A minibinder against phosphopantetheine adenylyltransferase

The starting design was an 83-residue minibinder that laid its first strand along a strand of the target, phosphopantetheine adenylyltransferase from Lactobacillales, with a helix packed on either side. All structures and binding outcomes here were computed rather than measured.

Target sequence: MTKKIAVFPGSFDPFTNGHLDTVKRASRLFDEVVVAAMTNTSKKPLFSSEEKLALISESTAGLPNVKAMAAPKRLTVEFARSIGAQFMIRGIRNVADFGYEADIATVNHDLDPEIETVFLLADKQYDALSSTIIKEVAAFGGDVHRFVPAPVEAALYAKLGDAHQTK

Starting binder sequence: MRREEFIAIFKLAEEKAKRNGVDLLQVIVFEPDQREYFEEFKEYFLNRGAEILEEIGDNIVILKHKGKAVLLILEPSEEELSQ

A model of the two together, with the target as the first chain:
């Protein structure tokens, strides 16, 4: 019996409670889940690759079959194949998200038909959650406690310099 | 849902797709409290010309859509698991 490994790719800048929810759900469905932090994005990242891996690892420490890896600059399906994964995980929030994600899944399937995309529908409370919105809220001194795991919350405040959010 | 159950359903869907001359393209998994979304996605596909290849109880449907298979899974609740 082949171990069932799934890859959850993303920028994770930062890793959010929506991402964590997806990882928790995936950890129940697969033997291993690899949270793949993509490198060399075109964005100006808030967190380095090393910081991202640490934050993901801390946030998922209670999930023994989950690990974080930096994904090299290449196609996501090539990375998944290189680590012996058979599945890619995408969180979707609603039917509108699905149309876009379904197109990407079609391309990935054409590139490697042996890697299947599994969509996990996010809990409603994360429907509007995005890393961009979270960074904006934190930059203006807003409370991001409900949006991100505790290690990420602390790291956001440290990066953005607002100590009054210690509560 | 246990890993073994998910993989078994996934393999069943792959076999059903193959027998209908298509690949399994998409798998969507819904939490037990997401039945409304499960039904919404099922209707989304049916309204776009999908055909039902198989239904397994009320919680699993395999569809054929635009030459590919789609698997929708609603995970059982704790009540359904305990009867």
């Amino acid at each position: 019996m082949t171990k069932k490994i799934a890859v959850f790719p993303g920028s994770f800048d930062p890793f959010t409670n929506g991402h964590l929810d997806t990882v928790k759900r995936a950890s129940r469905l697969f033997d291993e889940v690899v949270v793949a932090a993509m490198t060399n994005t075109s964005k100006k990242p808030l967190f380095s690759s090393e910081e991202k891996l640490a934050l993901i690892s801390e946030s998922t420490a209670g999930l023994p079959n989950v690990k974080a890896m930096a994904a090299p600059k290449r196609l996501t399906v090539e990375f998944a194949r290189s680590i012996g994964a058979q599945f890619m995980i995408r969180g979707i929030r609603n039917v509108a998200d699905f149309g876009y994600e379904a197109d990407i899944a079609t391309v990935n399937h054409d590139l490697d038909p042996e890697i299947e995309t599994v969509f996990l529908l996010a809990d409603k409370q994360y429907d509007a959650l995005s890393s961009t919105i979270i960074k904006e809220v934190a930059a203006f001194g807003g409370d991001v406690h409900r949006f991100v795991p505790a290690p990420v919350e602390a790291a956001l405040y440290a990066k953005l310099g607002d100590a009054h959010q210690t509560k | 849902m246990r890993r073994e159950e998910f993989i078994a359903i996934f393999k069943l869907a792959e076999e059903k797709a193959k027998r209908n001359g298509v690949d399994l393209l998409q798998v969507i998994v819904f939490e037990p409290d997401q039945r409304e979304y499960f039904e919404e996605f099922k209707e989304y596909f049916l309204n776009r010309g999908a055909e039902i290849l198989e239904e397994i109880g009320d919680n699993i449907v395999i569809l054929k859509h635009k030459g590919k298979a789609v698997l929708l899974i609603l995970e059982p609740s704790e009540e359904e698991l305990s009867q």

Binder Val27 and Val29 made backbone hydrogen bonds along target Thr117, Phe119 and Leu121. The binder's first helix rested on target Leu29, Phe30 and Phe87, and its second covered target Val95 and Phe98. Each step modified the baseline, meaning the best design so far.

Step 1 combined I28K+F41I. Binder Ile28 lay against target Phe98 and Phe119, and binder Phe41 among target Ile92, Asn94, Val95, Phe98 and Leu121. The prediction was a large regression, and the starting design stayed. No reliable pose emerged, though burying a charge and shrinking a central aromatic could each have spoiled this hydrophobic patch.

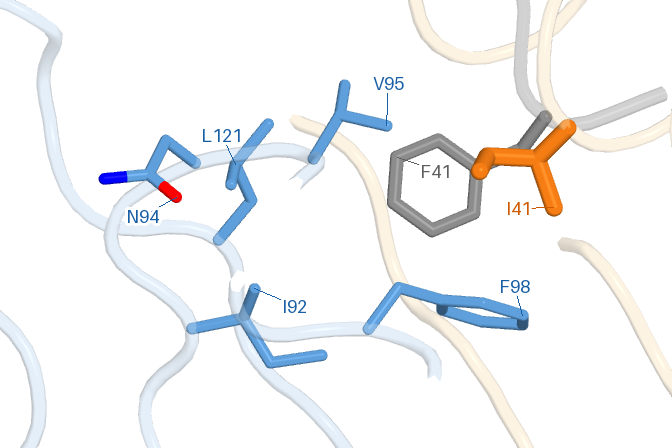
F41I among target Ile92, Asn94, Val95, Phe98 and Leu121, with the old side chain gray, the new one orange and target residues blue. Only one of the repeated predictions is pictured each time, with dashes for its possible hydrogen bonds; a bond that most other predictions lack is treated as absent in the text.

Step 2, F30Y+E40W, replaced binder residues touching target Leu121 and Val95, respectively. The variant behaved in the model as a severely compromised binder and was dropped. It could not be placed with confidence, so crowding by the larger side chains is only a guess.

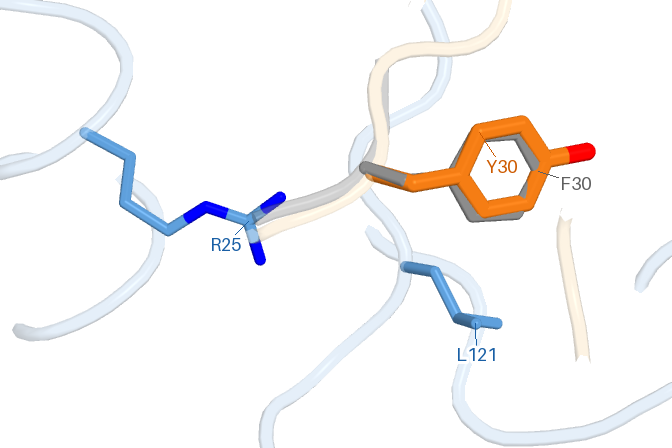
F30Y near target Arg25 and Leu121.

Step 3 was V27I+E31L. Binder Val27 packed against target Val118, while binder Glu31 formed salt bridges with target Arg25 and Arg28. The pair seemed to help predicted binding and became the baseline. Ile27 kept the valine's contacts, and Leu31 lay against target Arg25 and Asp123. Extra nonpolar packing may have outweighed the lost salt bridges, but neither change was tested alone.

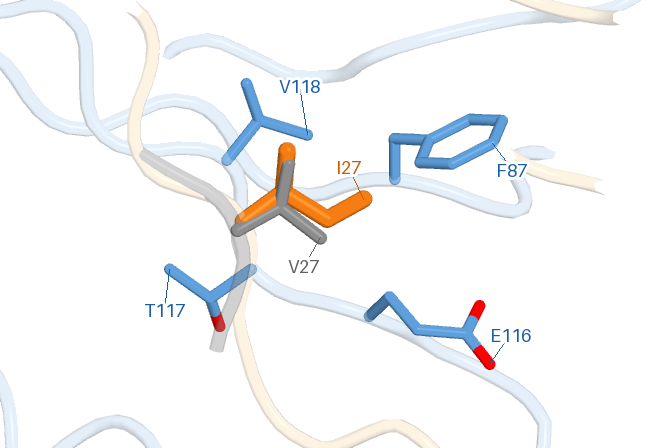
V27I beside target Phe87, Glu116, Thr117 and Val118.

Step 4, I27T+L31F, revisited those positions, one over target Val118 and the other by target Arg25 and Asp123. Against the baseline, it was expected to lose on binding and was set aside. Thr27 retained its contacts, but Phe31 touched only Arg25, and binder Val29 lost its backbone bonds to target Arg25 and Leu121. That end of the paired strand had probably loosened.

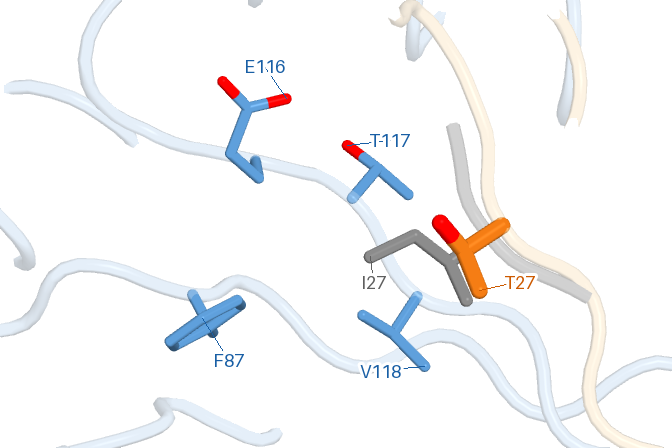
I27T beside target Phe87, Glu116, Thr117 and Val118.

Step 5 made L24I in a binder loop, where the leucine touched target Glu116. The computed call was essentially unchanged binding, so leucine stayed. Ile24 kept that contact and added a backbone hydrogen bond to target His109, while binder Leu25 reached target Thr106. These additions apparently mattered little.

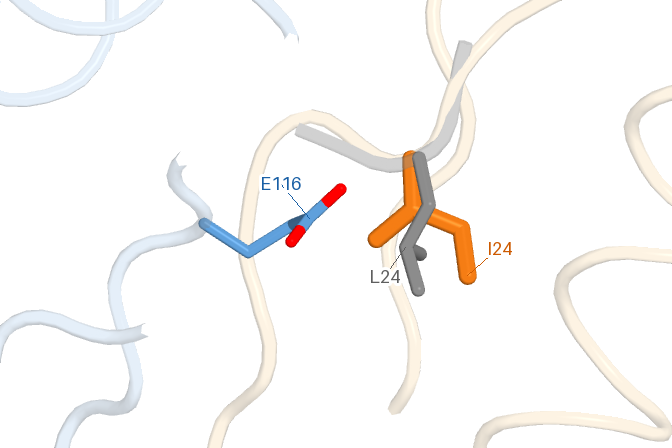
L24I next to target Glu116.

Step 6 paired F6Y+Q34M. Binder Phe6 sat on target Leu29 and Phe30, and binder Gln34 hydrogen-bonded to the target backbone at Leu121 and Ala122. The pair was predicted to weaken binding greatly and was discarded. Tyr6 lost target Phe30, Met34 touched Leu121 without the hydrogen bonds, and binder Arg3 lost a salt bridge to target Asp31. Either a hydroxyl in a greasy site or the missing amide could have been responsible.

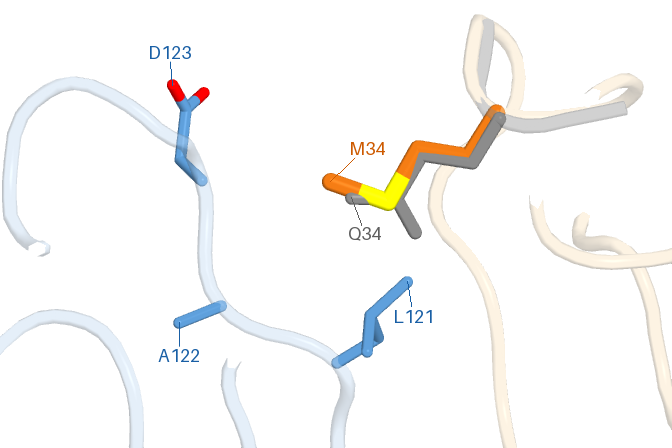
Q34M beside target Leu121, Ala122 and Asp123.

Step 7, F6I+F30W, changed the binder ring resting on target Leu29 and Phe30 and the one on target Leu121. The modelled result was a large regression, and neither change was kept. Ile6 reached only Leu29, while Trp30 still met Leu121. Both replacements of binder Phe6 had thus lost target Phe30, suggesting that this aromatic contact mattered, although each came with another change.

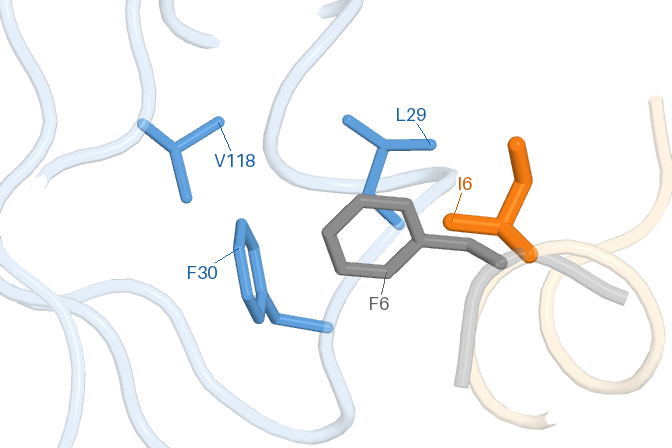
F6I near target Leu29, Phe30 and Val118.

Step 8 was E14H, in the first helix, where binder Glu14 sat near the like charge of target Glu116. The variant behaved as roughly equivalent in the prediction and was not adopted. His14 only grazed Glu116. The repulsion it removed was presumably mild, as it often is where water screens the charges.

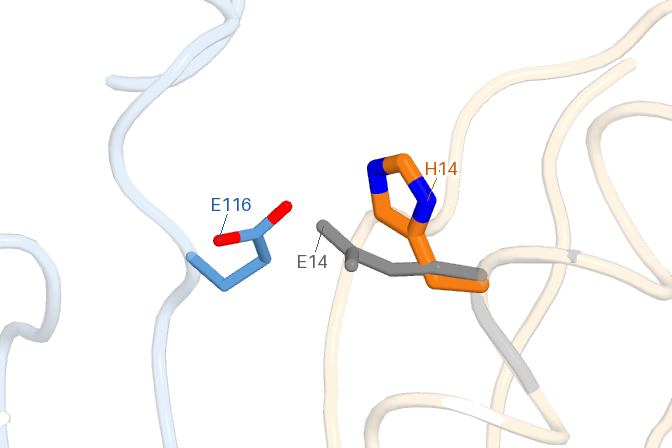
E14H near target Glu116.

Step 9 combined R3N+Q34Y. Binder Arg3 bonded to the target backbone at Ser27 and Arg28, lay along Leu29 and Phe30, and paired with Asp31; binder Gln34 held the backbone of target Leu121 and Ala122. The changes seemed to hurt predicted binding and were dropped. Asn3 contacted only Arg28 and Leu29, while Tyr34 hydrogen-bonded to target Asp123 and Lys124 instead. The new bonds apparently did not repay the lost ones.

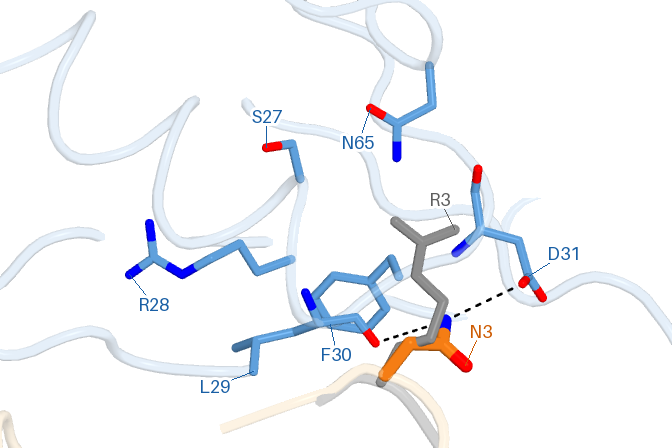
R3N beside the target stretch from Ser27 to Asp31.

Step 10 made F30T, at the binder strand position touching target Leu121. Against the baseline, it was expected roughly to tie, and phenylalanine remained. Thr30 still met Leu121, although binder Gln34 lost its hydrogen bond to that residue. A ring seemed dispensable here, perhaps because threonine suits a strand and supplied enough packing.

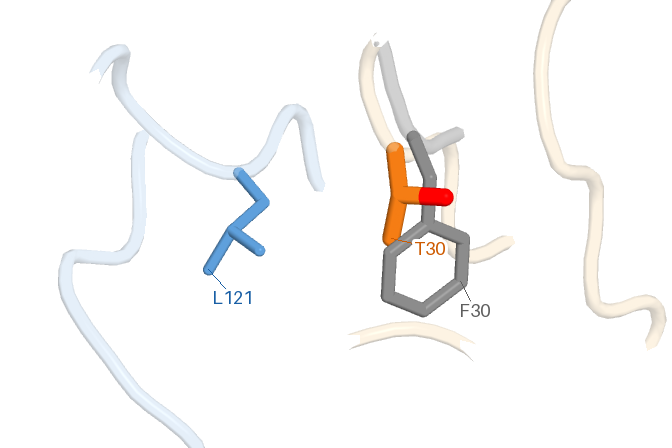
F30T against target Leu121.

Step 11 was Q34K alone, replacing the binder amide that bonded to the backbone of target Leu121 and Ala122. The computed call was weakened binding, so glutamine stayed. Lys34 touched Leu121 but made neither bond. Losing just the Leu121 bond had been tolerated in the previous step, so the cost probably came from releasing this backbone altogether, or from the added charge.

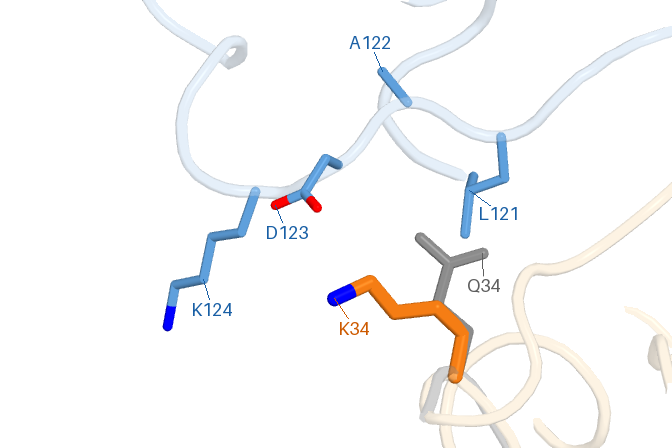
Q34K beside target Leu121, Ala122, Asp123 and Lys124.

Step 12, L25A, shortened a binder loop residue that leaned on target His109. It was predicted to strengthen binding and was carried forward. Ala25 kept that contact and gained a backbone hydrogen bond with target Thr117. Binder Leu24 now bonded to His109, and binder Gln26 left target Phe98 for Ala105 and Thr106. The smaller side chain probably let the whole loop settle against the target.

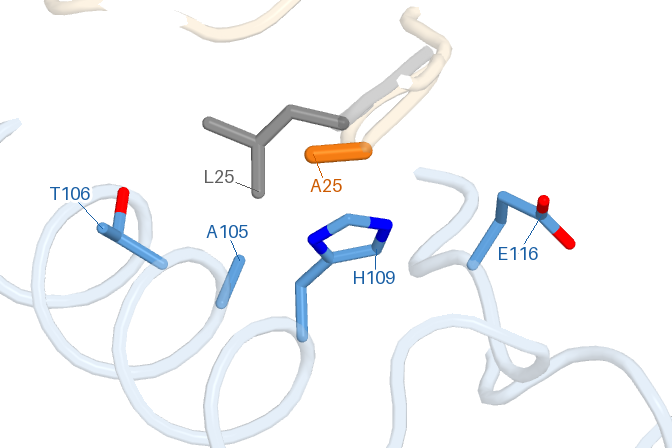
L25A among target Ala105, Thr106, His109 and Glu116.

Step 13 made F45Y in the second helix, where binder Phe45 met target Phe98. The prediction showed no real difference from the baseline, which was retained. Tyr45 made the same contact, and its hydroxyl apparently added nothing useful.

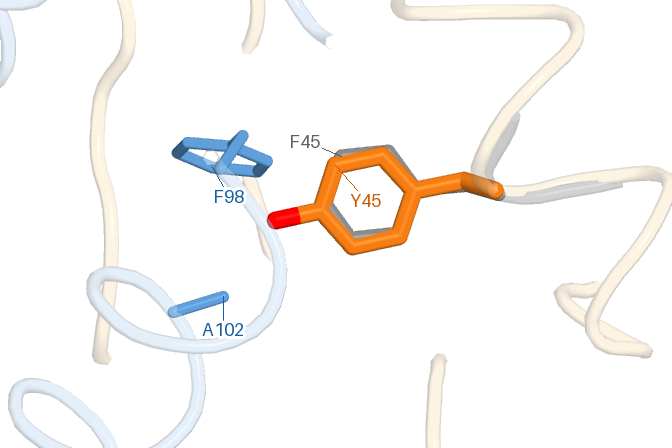
F45Y near target Phe98 and Ala102.

Step 14 was F10V+D23K. Binder Phe10 touched target Phe87 and Glu116, and binder Asp23 rested against target His109. The variant behaved in the model as an improved binder and became the baseline. Val10 kept only Phe87, while Lys23 lay on target Pro113 and formed a salt bridge with target Glu114. That charge pairing is a plausible explanation, especially as binder Arg3 and Gln26 lost hydrogen bonds, but its contribution cannot be separated from the valine's.

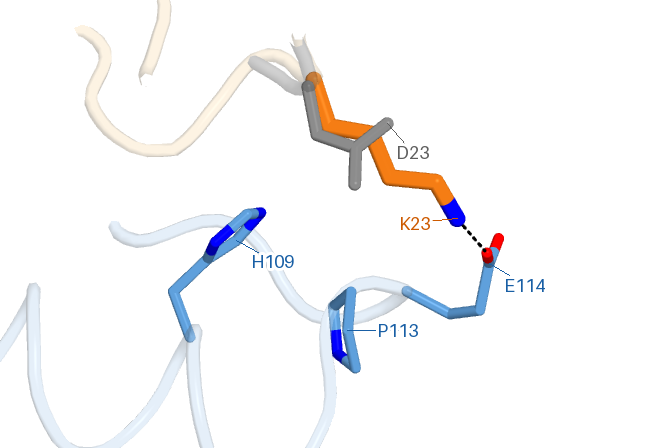
D23K near target His109, Pro113 and Glu114.

Step 15 combined E14N+A25Y. Binder Glu14 now packed against target Glu116, and binder Ala25 touched target His109 and paired with Thr117. The changes seemed to hurt computed binding and were not kept. Asn14 hydrogen-bonded to Glu116, and Tyr25 added target Ala105 and Thr106 while preserving the backbone pairing. However, binder Leu24, Gln26 and Lys68 each lost a contact with that target helix, so the ring may have displaced its neighbours.

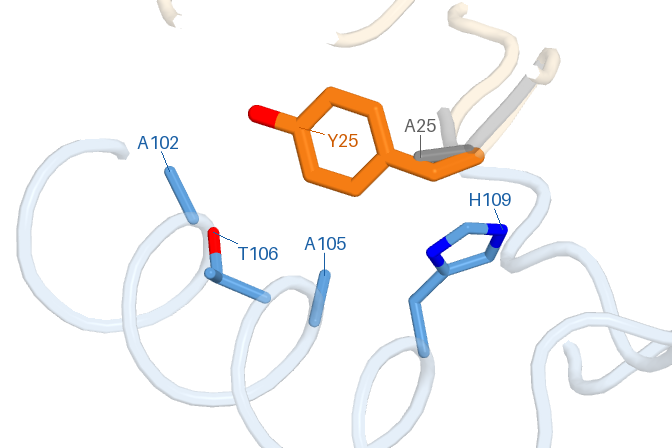
A25Y against target Ala102, Ala105, Thr106 and His109.

Step 16 was E14W+K68N. Binder Glu14 lay against target Glu116, while binder Lys68, on the fourth strand, touched target Thr106, hydrogen-bonded to His109 and formed a salt bridge with Asp110. Against the baseline, the pair was expected to lose on binding and was dropped. Trp14 hydrogen-bonded to Glu116, but Asn68 scarcely reached the target, and binder Ala25 lost its bond to target Thr117. Losing the lysine's reach and charge is a likely cause, though the tryptophan may have contributed.

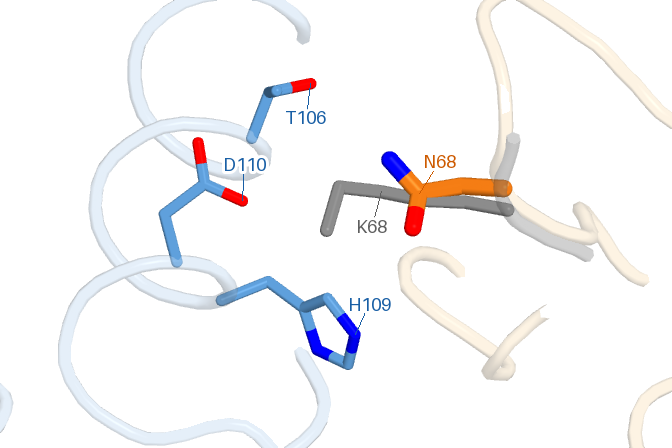
K68N near target Thr106, His109 and Asp110.

The best design was therefore the one from step 14, carrying V27I+E31L, L25A and F10V+D23K. It was predicted to bind far better than the start, with a confidently modelled interface.

Final binder sequence: MRREEFIAIVKLAEEKAKRNGVKLAQIIVFLPDQREYFEEFKEYFLNRGAEILEEIGDNIVILKHKGKAVLLILEPSEEELSQ

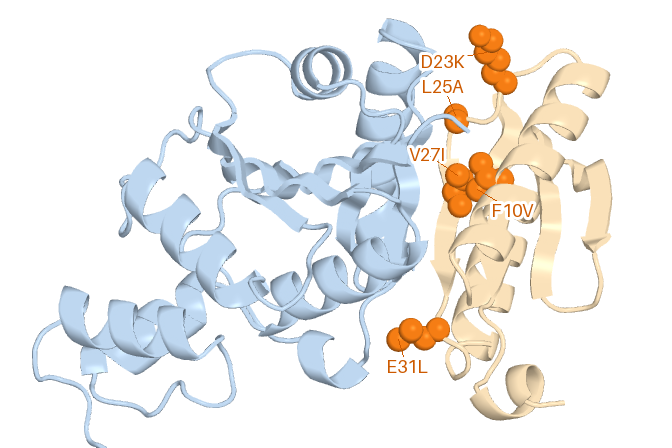
The final complex, with the target pale blue, the binder pale orange and side chains that differ from the start as orange spheres.

For this target, the predictions favor a binder whose backbone at positions 25, 27 and 29 pairs with target Thr117, Phe119 and Leu121. A small residue at binder position 25 was the only gain traced to a single change, while isoleucine at 27 and leucine at 31 were favored together. Hydrophobic side chains flank the strand: binder Phe6 on target Leu29 and Phe30, and binder Ile28 and Phe41 around target Phe98. Binder positions 30 and 45 tolerated threonine and tyrosine, respectively.

Around that core, the predictions favor glutamine at binder position 34 to hold the target backbone. On the evidence of paired changes, they also favor long basic side chains at binder positions 3, 23 and 68, facing target Asp31, Glu114 and Asp110. They argue against shortening those side chains, replacing binder Phe6 or Phe41, putting polar residues at 27 or 28, or adding bulk at 25, even when the substitute makes new contacts of its own.